Engineer: The target is a DUF924 family protein from Thioclava: MEQIANITGFWCAQMGPERWFGEDGDLDEEMRRRFARLWRKARVGTLDGWLESAQGAWALIILLDQMPRHMFRAAPEAWAAEAQALDMAHVATARGYDLQVAGPLRQFFYFPYIHAEDPVAQAHGVALFRDRMPEGSVLDARLRQAVIARFGRFPWRNEIIGRRSTEEEARFLWNGGHALLRQGEEMSITLPAATISREDQF

The starting nanobody, numbered sequentially along its chain, is: QVQLVETGGGLVQPGGSLKLSCAASGSIYIFDIMGWYRQAPGKQRELVATMNSGGDTKSEDSVKGRFTISRDNAKNTVYLQMNSLKPEDTAVYYCNAIRHNDFGLNYWGQGTQVTVSS

This is the structural model for those sequences.
Amino acid sequence: MEQIANITGFWCAQMGPERWFGEDGDLDEEMRRRFARLWRKARVGTLDGWLESAQGAWALIILLDQMPRHMFRAAPEAWAAEAQALDMAHVATARGYDLQVAGPLRQFFYFPYIHAEDPVAQAHGVALFRDRMPEGSVLDARLRQAVIARFGRFPWRNEIIGRRSTEEEARFLWNGGHALLRQGEEMSITLPAATISREDQF
Amino acid sequence: QVQLVETGGGLVQPGGSLKLSCAASGSIYIFDIMGWYRQAPGKQRELVATMNSGGDTKSEDSVKGRFTISRDNAKNTVYLQMNSLKPEDTAVYYCNAIRHNDFGLNYWGQGTQVTVSS
Repeated sequence: MEQIANITGFWCAQMGPERWFGEDGDLDEEMRRRFARLWRKARVGTLDGWLESAQGAWALIILLDQMPRHMFRAAPEAWAAEAQALDMAHVATARGYDLQVAGPLRQFFYFPYIHAEDPVAQAHGVALFRDRMPEGSVLDARLRQAVIARFGRFPWRNEIIGRRSTEEEARFLWNGGHALLRQGEEMSITLPAATISREDQF
Repeated sequence: QVQLVETGGGLVQPGGSLKLSCAASGSIYIFDIMGWYRQAPGKQRELVATMNSGGDTKSEDSVKGRFTISRDNAKNTVYLQMNSLKPEDTAVYYCNAIRHNDFGLNYWGQGTQVTVSS
């Protein structure tokens, strides 16, 4: 209960939307100091009781899916809890917890789906963003789905987790990867000879 | 947030040379890819040259042998040396920096105009 409020307060009040999807080394260090031990407890199932409420489930998913991407940048730990976070997201959406949470906070129940290196999870995540979030929010989900459809995995993780890139994946990363591809949809950028066709994505 | 500022554009005769600079507000060694793009009026922005963190470079076929990308980490600056300029090189040139991560961080400069005409 108290730790649920600590996670929610940090994520919503201290960080806020402008910091959720960026880099801030001071926030990263504070997050590690406050929540890294709690994350390790969550990984071994100690906090699974938080799934009994929408607020608890939301906080657990933030801790397992979102916080590691800040606390452990450039390390395998960033993604180590993703399968567990996806399981929690399945439970939470089946119980309707996502529909109890309004505004941009709801999307965090859906991110574990589009973070999964699995085309079935990707399709489910795209449907949730399309059906339950504002119109423009599905574009990033569709882009991630296209990356998984093409490669079966997220090539930007390969070096960090000791996974050898294929020639096509290396070319994709060299040409700007998903970061530039997303901007191309927003800026009318001619893409280099990419491994992903625009027609395949949309 | 990182800011990128391009300089060095201008008017030049065919066959001439220019050196573009892209100064970053922070250390450039953290980026996985830095590069130059260009956009002619009415056209899509297109790749010109890129450099990875290890110093390897690639150039678009139309500029190979004429344009060279380089960097100076101490000055947090990436360069584009442009030789044997042609009228078809006329465009706004943009600096780009990418950090591959789950957020897909991507930074652009404001652009610098290069005009090749007599």

Analyst: All structures and binding effects here are computed, not measured.

Engineer: The first step swaps histidine 100 to leucine in CDR3. The histidine packs against the target's Leu173 and Gly176 and hydrogen-bonds to the Leu173 backbone. What happens?

Analyst: It is a predicted gain and becomes the parent. Leucine keeps both packing contacts without the hydrogen bond, so a nonpolar side chain may suit this spot. Elsewhere, binder Tyr29 picks up target Asp28 and Arg73, and binder Asn101 bonds to target Glu23.

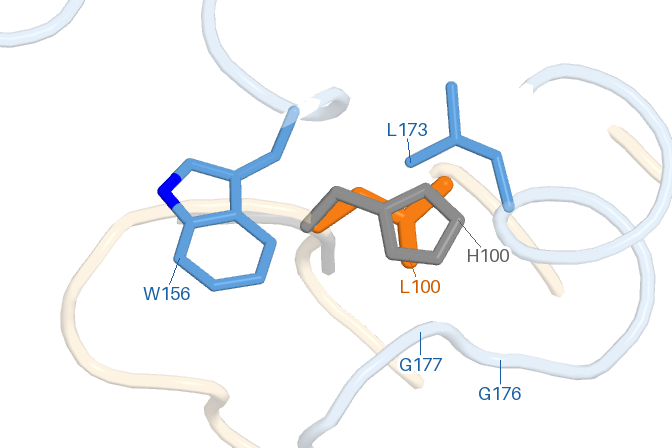
Histidine 100 (old, gray) to leucine (new, orange), with target Trp156, Leu173 and Gly176 in blue. Here and below, any dashes link polar atoms that lie close in one sampled model; the text goes by what most predictions agree on, which may be fewer bonds.

Engineer: What about glycine 104 to phenylalanine with leucine 105 to valine? The glycine's backbone bonds to target Arg182, and the leucine rests on Gly22 and Glu23.

Analyst: Computed binding goes down sharply, and no reliable pose emerges. A ring may not fit where glycine sits, though the shorter valine could also contribute.

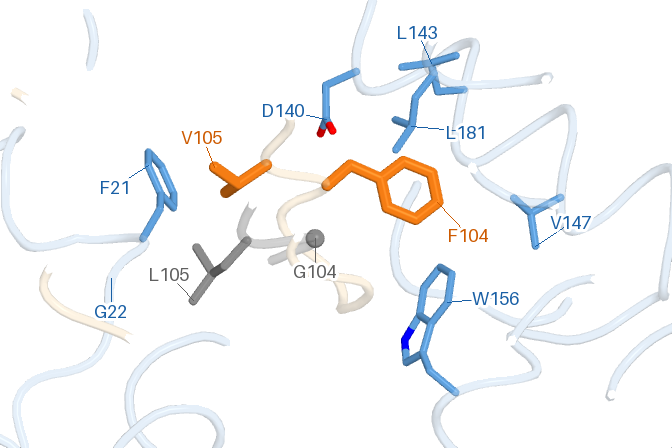
Glycine 104 to phenylalanine and leucine 105 to valine, with target Phe21, Gly22 and Leu143.

Engineer: And glycine 104 to leucine, with asparagine 52 to alanine? That CDR2 asparagine lies against target Trp174.

Analyst: The pair ranks far lower, with no dependable placement. Enlarging Gly104 is common to both losses, which suggests crowding, but trimming Asn52 may cost packing too.

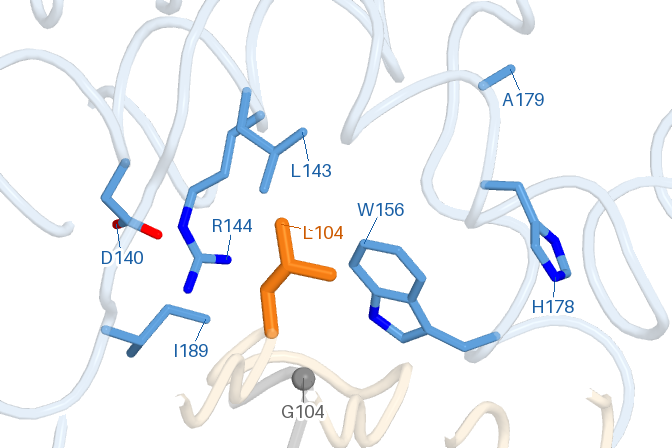
Glycine 104 to leucine, with target Asp140, Arg144 and His178.

Engineer: Next come isoleucine 33 to valine in CDR1 and isoleucine 98 to valine in CDR3. They touch target Trp174 and Leu180, respectively.

Analyst: This underperforms in silico, and its pose is uncertain. Each swap removes a carbon, plausibly loosening a hydrophobic contact, but their effects can't be separated.

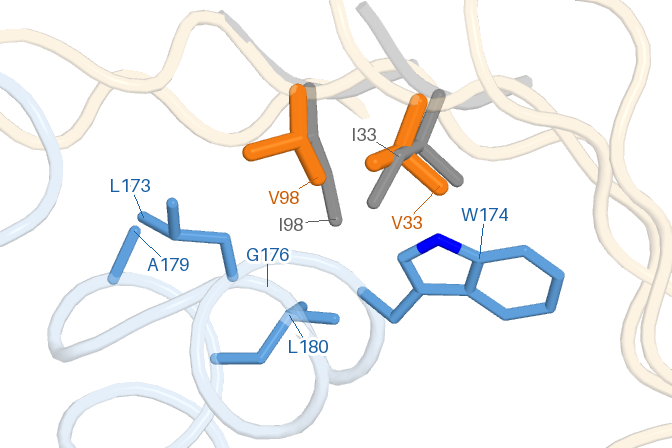
Isoleucines 33 and 98 to valine, with target Trp174 and Leu180.

Engineer: Suppose the only swap is isoleucine 98 to arginine, at that same Leu180 contact?

Analyst: That is a large predicted loss, without a convincing complex. A long, charged side chain probably makes a poor partner for the target's nonpolar leucine.

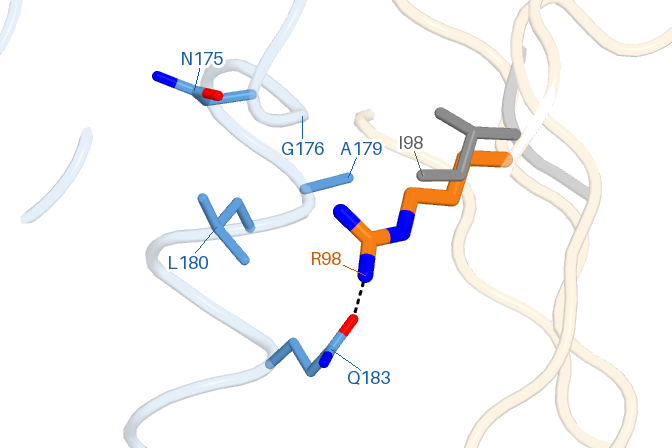
Isoleucine 98 to arginine, with target Gly176, Leu180 and Gln183.

Engineer: How about aspartate 102 to phenylalanine? This CDR3 aspartate forms salt bridges with target Arg69 and Arg157, hydrogen-bonds to Trp79 and Trp156, and bonds through its backbone to Arg144.

Analyst: The variant is predicted to bind much more weakly and finds no clear pose. The site offers positive charges and hydrogen-bond donors, which a carboxylate can satisfy and a phenyl ring presumably cannot.

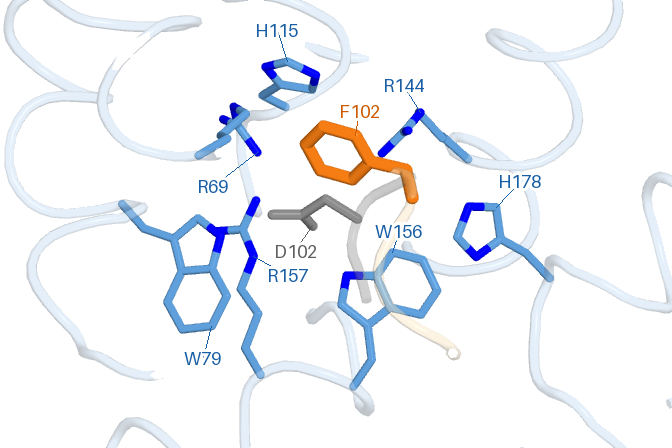
Aspartate 102 to phenylalanine, overlaid on the parent's pose, with target Arg69, Trp79, Trp156 and Arg157.

Engineer: Now isoleucine 33 to leucine, at target Trp174, plus phenylalanine 103 to tyrosine. The phenylalanine packs against target Phe21, Arg69 and His70, with a backbone bond to Arg182.

Analyst: Together they outperform in silico and become the parent. Leu33 still meets Trp174, while Tyr103 keeps Phe21 and Arg182 but leaves Arg69 and His70. Binder Leu100 trades Gly176 for His178, which Asn101 also reaches with a backbone bond. The loop may be better seated, though neither swap can claim the credit alone.

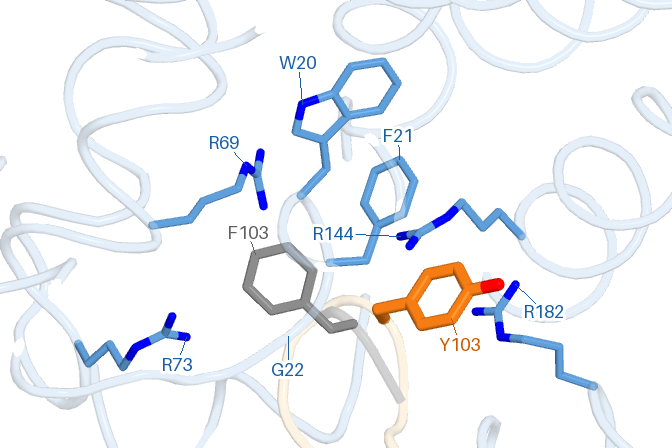
Phenylalanine 103 to tyrosine, with target Phe21, Arg69 and Arg182.

Engineer: Leu100 now sits against target Leu173 and His178. What does leucine 100 to valine do?

Analyst: Computed binding goes down. Valine touches only Gly176, and the binder's framework Trp108 loses a hydrogen bond to target Gln183. Valine seems to lack leucine's reach.

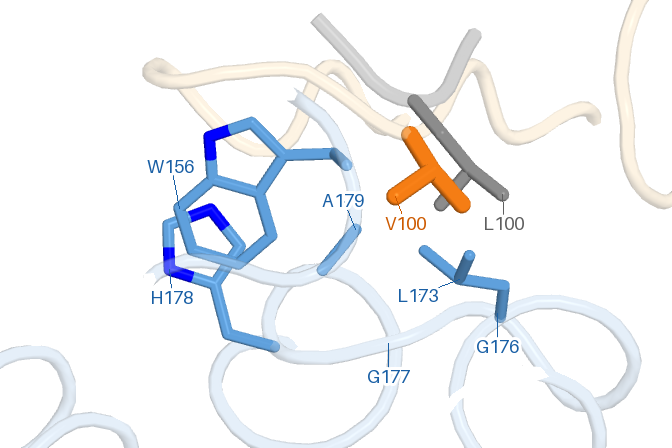
Leucine 100 to valine, with target Leu173, Gly176 and His178.

Engineer: Take tyrosine 29 to aspartate with glycine 104 to glutamate. The CDR1 tyrosine packs on target Glu23 and Arg73 and bonds to Asp28. The glycine just grazes His178, Ala179 and Arg182.

Analyst: The design ranks far lower, with no trustworthy pose. Aspartate could be repelled by the target's two acids, and position 104 again gains a side chain where there may be little room.

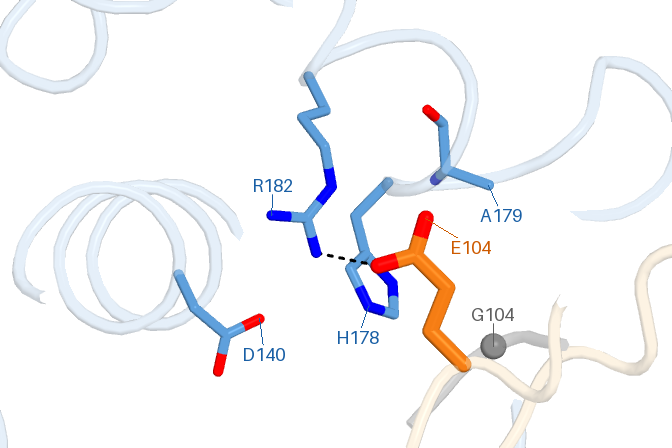
Glycine 104 to glutamate, with target Asp140, His178 and Arg182.

Engineer: What of isoleucine 98 to serine and arginine 99 to glutamate? The isoleucine contacts target Leu180, and the arginine forms a salt bridge with Glu23.

Analyst: The predicted loss is large, and the binder has no settled position. Serine offers little hydrophobic surface, while glutamate would turn attraction to Glu23 into repulsion. Either could explain it.

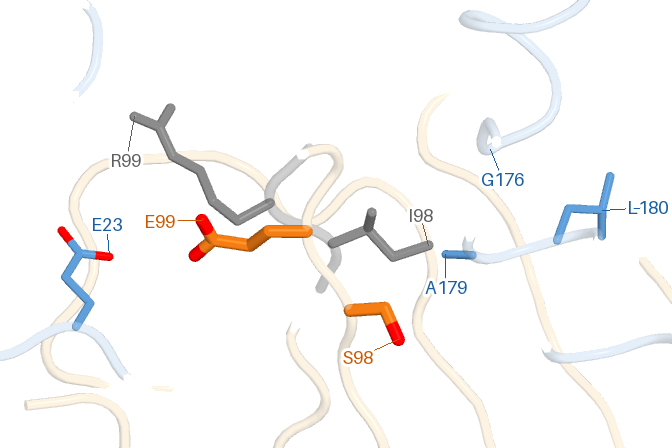
Isoleucine 98 to serine and arginine 99 to glutamate, with target Glu23 and Leu180.

Engineer: Then aspartate 102 to threonine with tyrosine 103 to glutamate? The aspartate holds the target's arginine and tryptophan cluster, and the tyrosine meets Phe21 and Arg182.

Analyst: This underperforms badly in silico, leaving the pose unresolved. Moving the negative charge along by one residue apparently doesn't replace Asp102, and it also removes the ring facing Phe21.

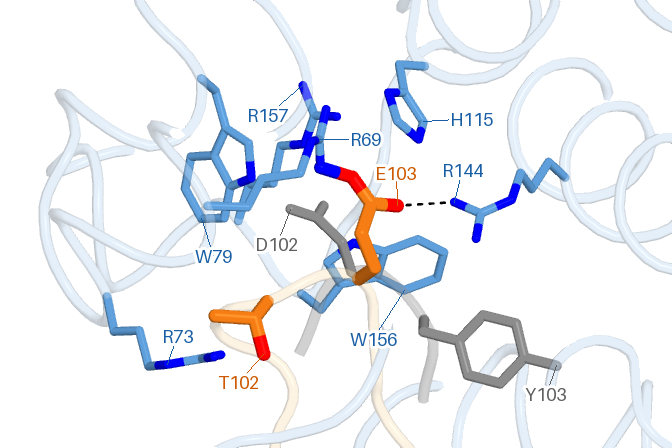
Aspartate 102 to threonine and tyrosine 103 to glutamate, with target Arg69, Trp79 and Arg157.

Engineer: What about leucine 100 to histidine and tyrosine 103 to phenylalanine, both starting residues? The leucine touches target Leu173 and His178, and the tyrosine Phe21 and Arg182.

Analyst: The variant is predicted to bind more weakly. Both residues recover their original contacts, but binder Asn101 loses its bonds to target Glu23 and His178. The parent's pair may help by positioning that neighbor.

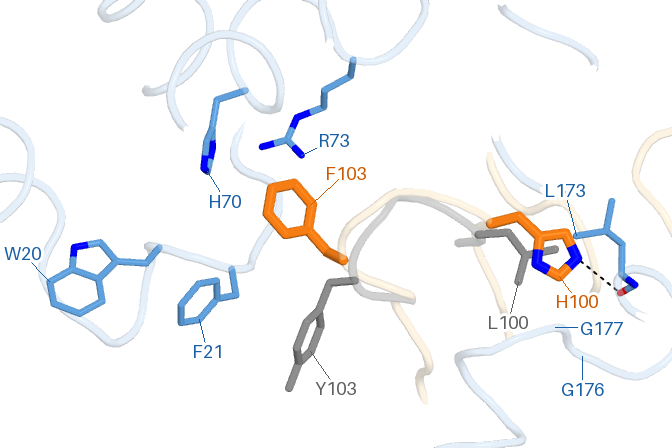
Leucine 100 to histidine and tyrosine 103 to phenylalanine, with target Phe21, His70 and Leu173.

Engineer: Consider aspartate 102 to tyrosine, in that same charged site, with leucine 105 to isoleucine, beside target Gly22 and Glu23.

Analyst: Computed binding falls steeply, and no credible pose appears. Tyrosine can hydrogen-bond but is bulky and uncharged. That fits the other losses at 102, although Ile105 may share the blame.

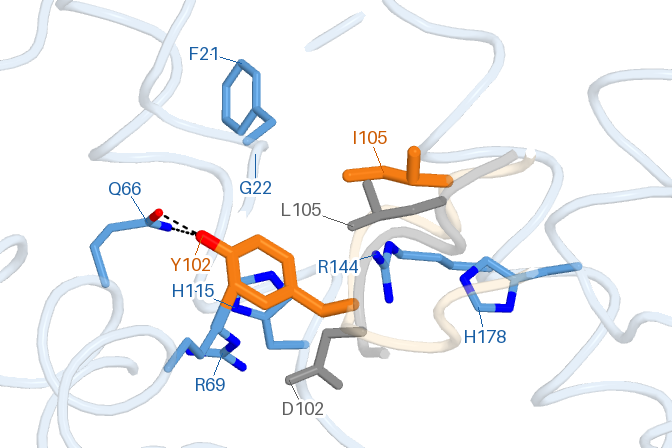
Aspartate 102 to tyrosine and leucine 105 to isoleucine, with target Gly22, Arg69 and Arg144.

Engineer: And leucine 100 to isoleucine, again starting from contacts with target Leu173 and His178?

Analyst: It ranks lower. Isoleucine packs against Trp156, Leu173 and Gly176 but misses His178, and binder Asn106 and Trp108 both lose their bonds to target Gln183. Like valine, it branches next to the backbone, so shape seems to matter as well as size and hydrophobicity.

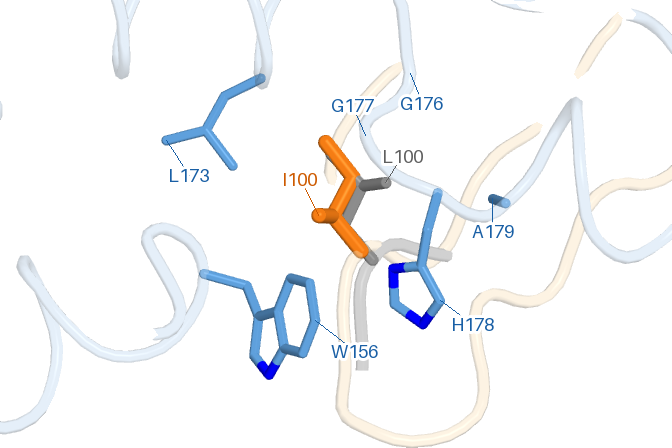
Leucine 100 to isoleucine, with target Trp156, Leu173 and His178.

Engineer: This step pairs tyrosine 29 to glutamine with aspartate 56 to serine. The tyrosine contacts target Glu23, Asp28 and Arg73, and the CDR2 aspartate lies on Trp174.

Analyst: The pair is predicted to bind more tightly and becomes the parent. Gln29 makes no lasting contact, Ser56 stays on Trp174, and binder Leu33, Asn52 and Leu100 all gain target Phe202. That added packing may explain the gain, but which swap brings it about is unclear.

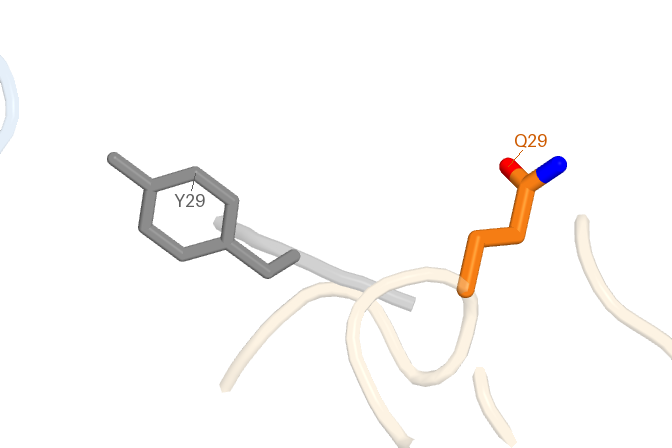
Tyrosine 29 to glutamine, with the old binder overlaid on the new pose and no target residue near enough to draw.

Engineer: What follows from glutamine 29 to tyrosine with asparagine 106 to glutamine? Gln29 has no steady partner, and Asn106, in CDR3, hydrogen-bonds to target Gln183.

Analyst: A large predicted loss. Tyr29 doesn't regain its contacts, and Gln106 moves to target Ala179, bonding to its backbone. Binder Leu33 and Asn52 lose Phe202, Leu100 trades His178 for Gly176, and Asp102 gains a backbone bond to His178 but nears the like-charged target Glu82. The longer amide may displace the loop, though it isn't tested alone.

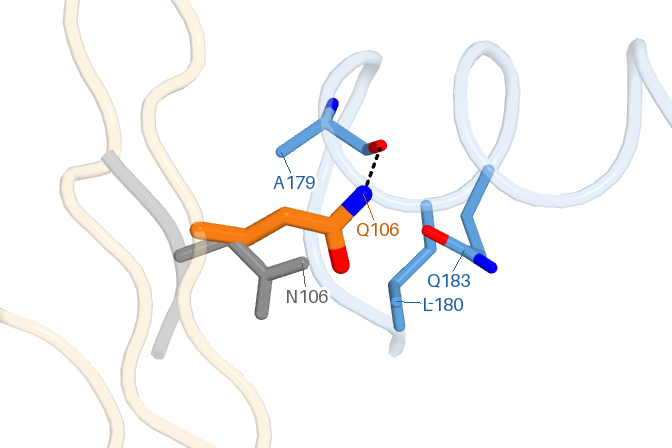
Asparagine 106 to glutamine, with target Ala179, Leu180 and Gln183.

Engineer: How do lysine 58 to arginine and tyrosine 103 to tryptophan fare? The CDR2 lysine packs against target Trp174 and Glu199 and forms a salt bridge with Asp200. The tyrosine rests against Phe21 and Arg182.

Analyst: They rank far lower, with no well-defined complex. Charge and aromatic character are preserved, so extra bulk at either site is a possible cause.

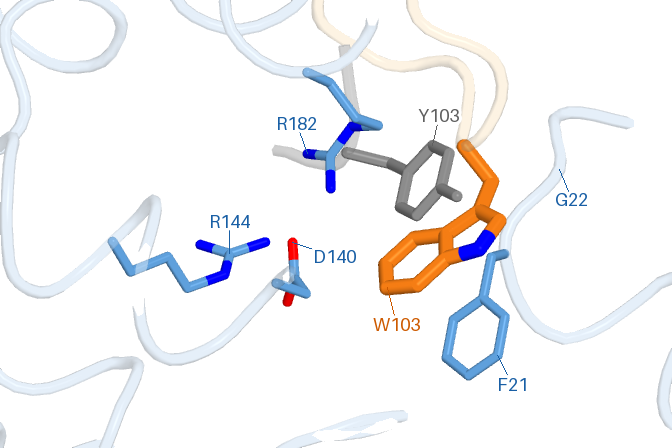
Tyrosine 103 to tryptophan, overlaid on the parent's pose, with target Phe21, Arg144 and Arg182.

Engineer: Which design comes out best overall?

Analyst: The one carrying Gln29, Leu33, Ser56, Leu100 and Tyr103. It ranks far higher than the start, with moderate confidence in its predicted interface: QVQLVETGGGLVQPGGSLKLSCAASGSIQIFDLMGWYRQAPGKQRELVATMNSGGSTKSEDSVKGRFTISRDNAKNTVYLQMNSLKPEDTAVYYCNAIRLNDYGLNYWGQGTQVTVSS

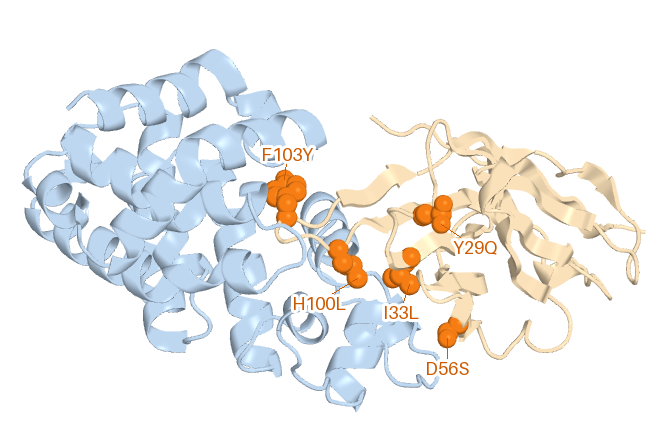
The final complex, with the target pale blue, the binder pale orange and the changed side chains as orange spheres.

Engineer: So what does this target want from a binder?

Analyst: The predictions favor a CDR3 anchored by Asp102, whose carboxylate meets target Arg69, Trp79 and Trp156. Around it, they favor hydrophobic Ile98 against Leu180, positive Arg99 against Glu23, leucine at 100 against His178 and Phe202, and a single aromatic ring at 103 against Phe21. Binder Asn101 bonds to target Glu23 and His178, and Asn106 and Trp108 to Gln183.

Outside that loop, the best model covers target Trp174 with binder Leu33, Asn52, Ser56 and Lys58, with the first two also reaching Phe202 and the lysine pairing with Asp200.

The predictions argue most directly against a charge at 98, a ring in place of Asp102, and valine or isoleucine at 100. Enlarging Gly104, reversing the charge at 99, lengthening Asn106 and adding bulk at 58 or 103 also look unfavorable, though each appears only alongside another swap.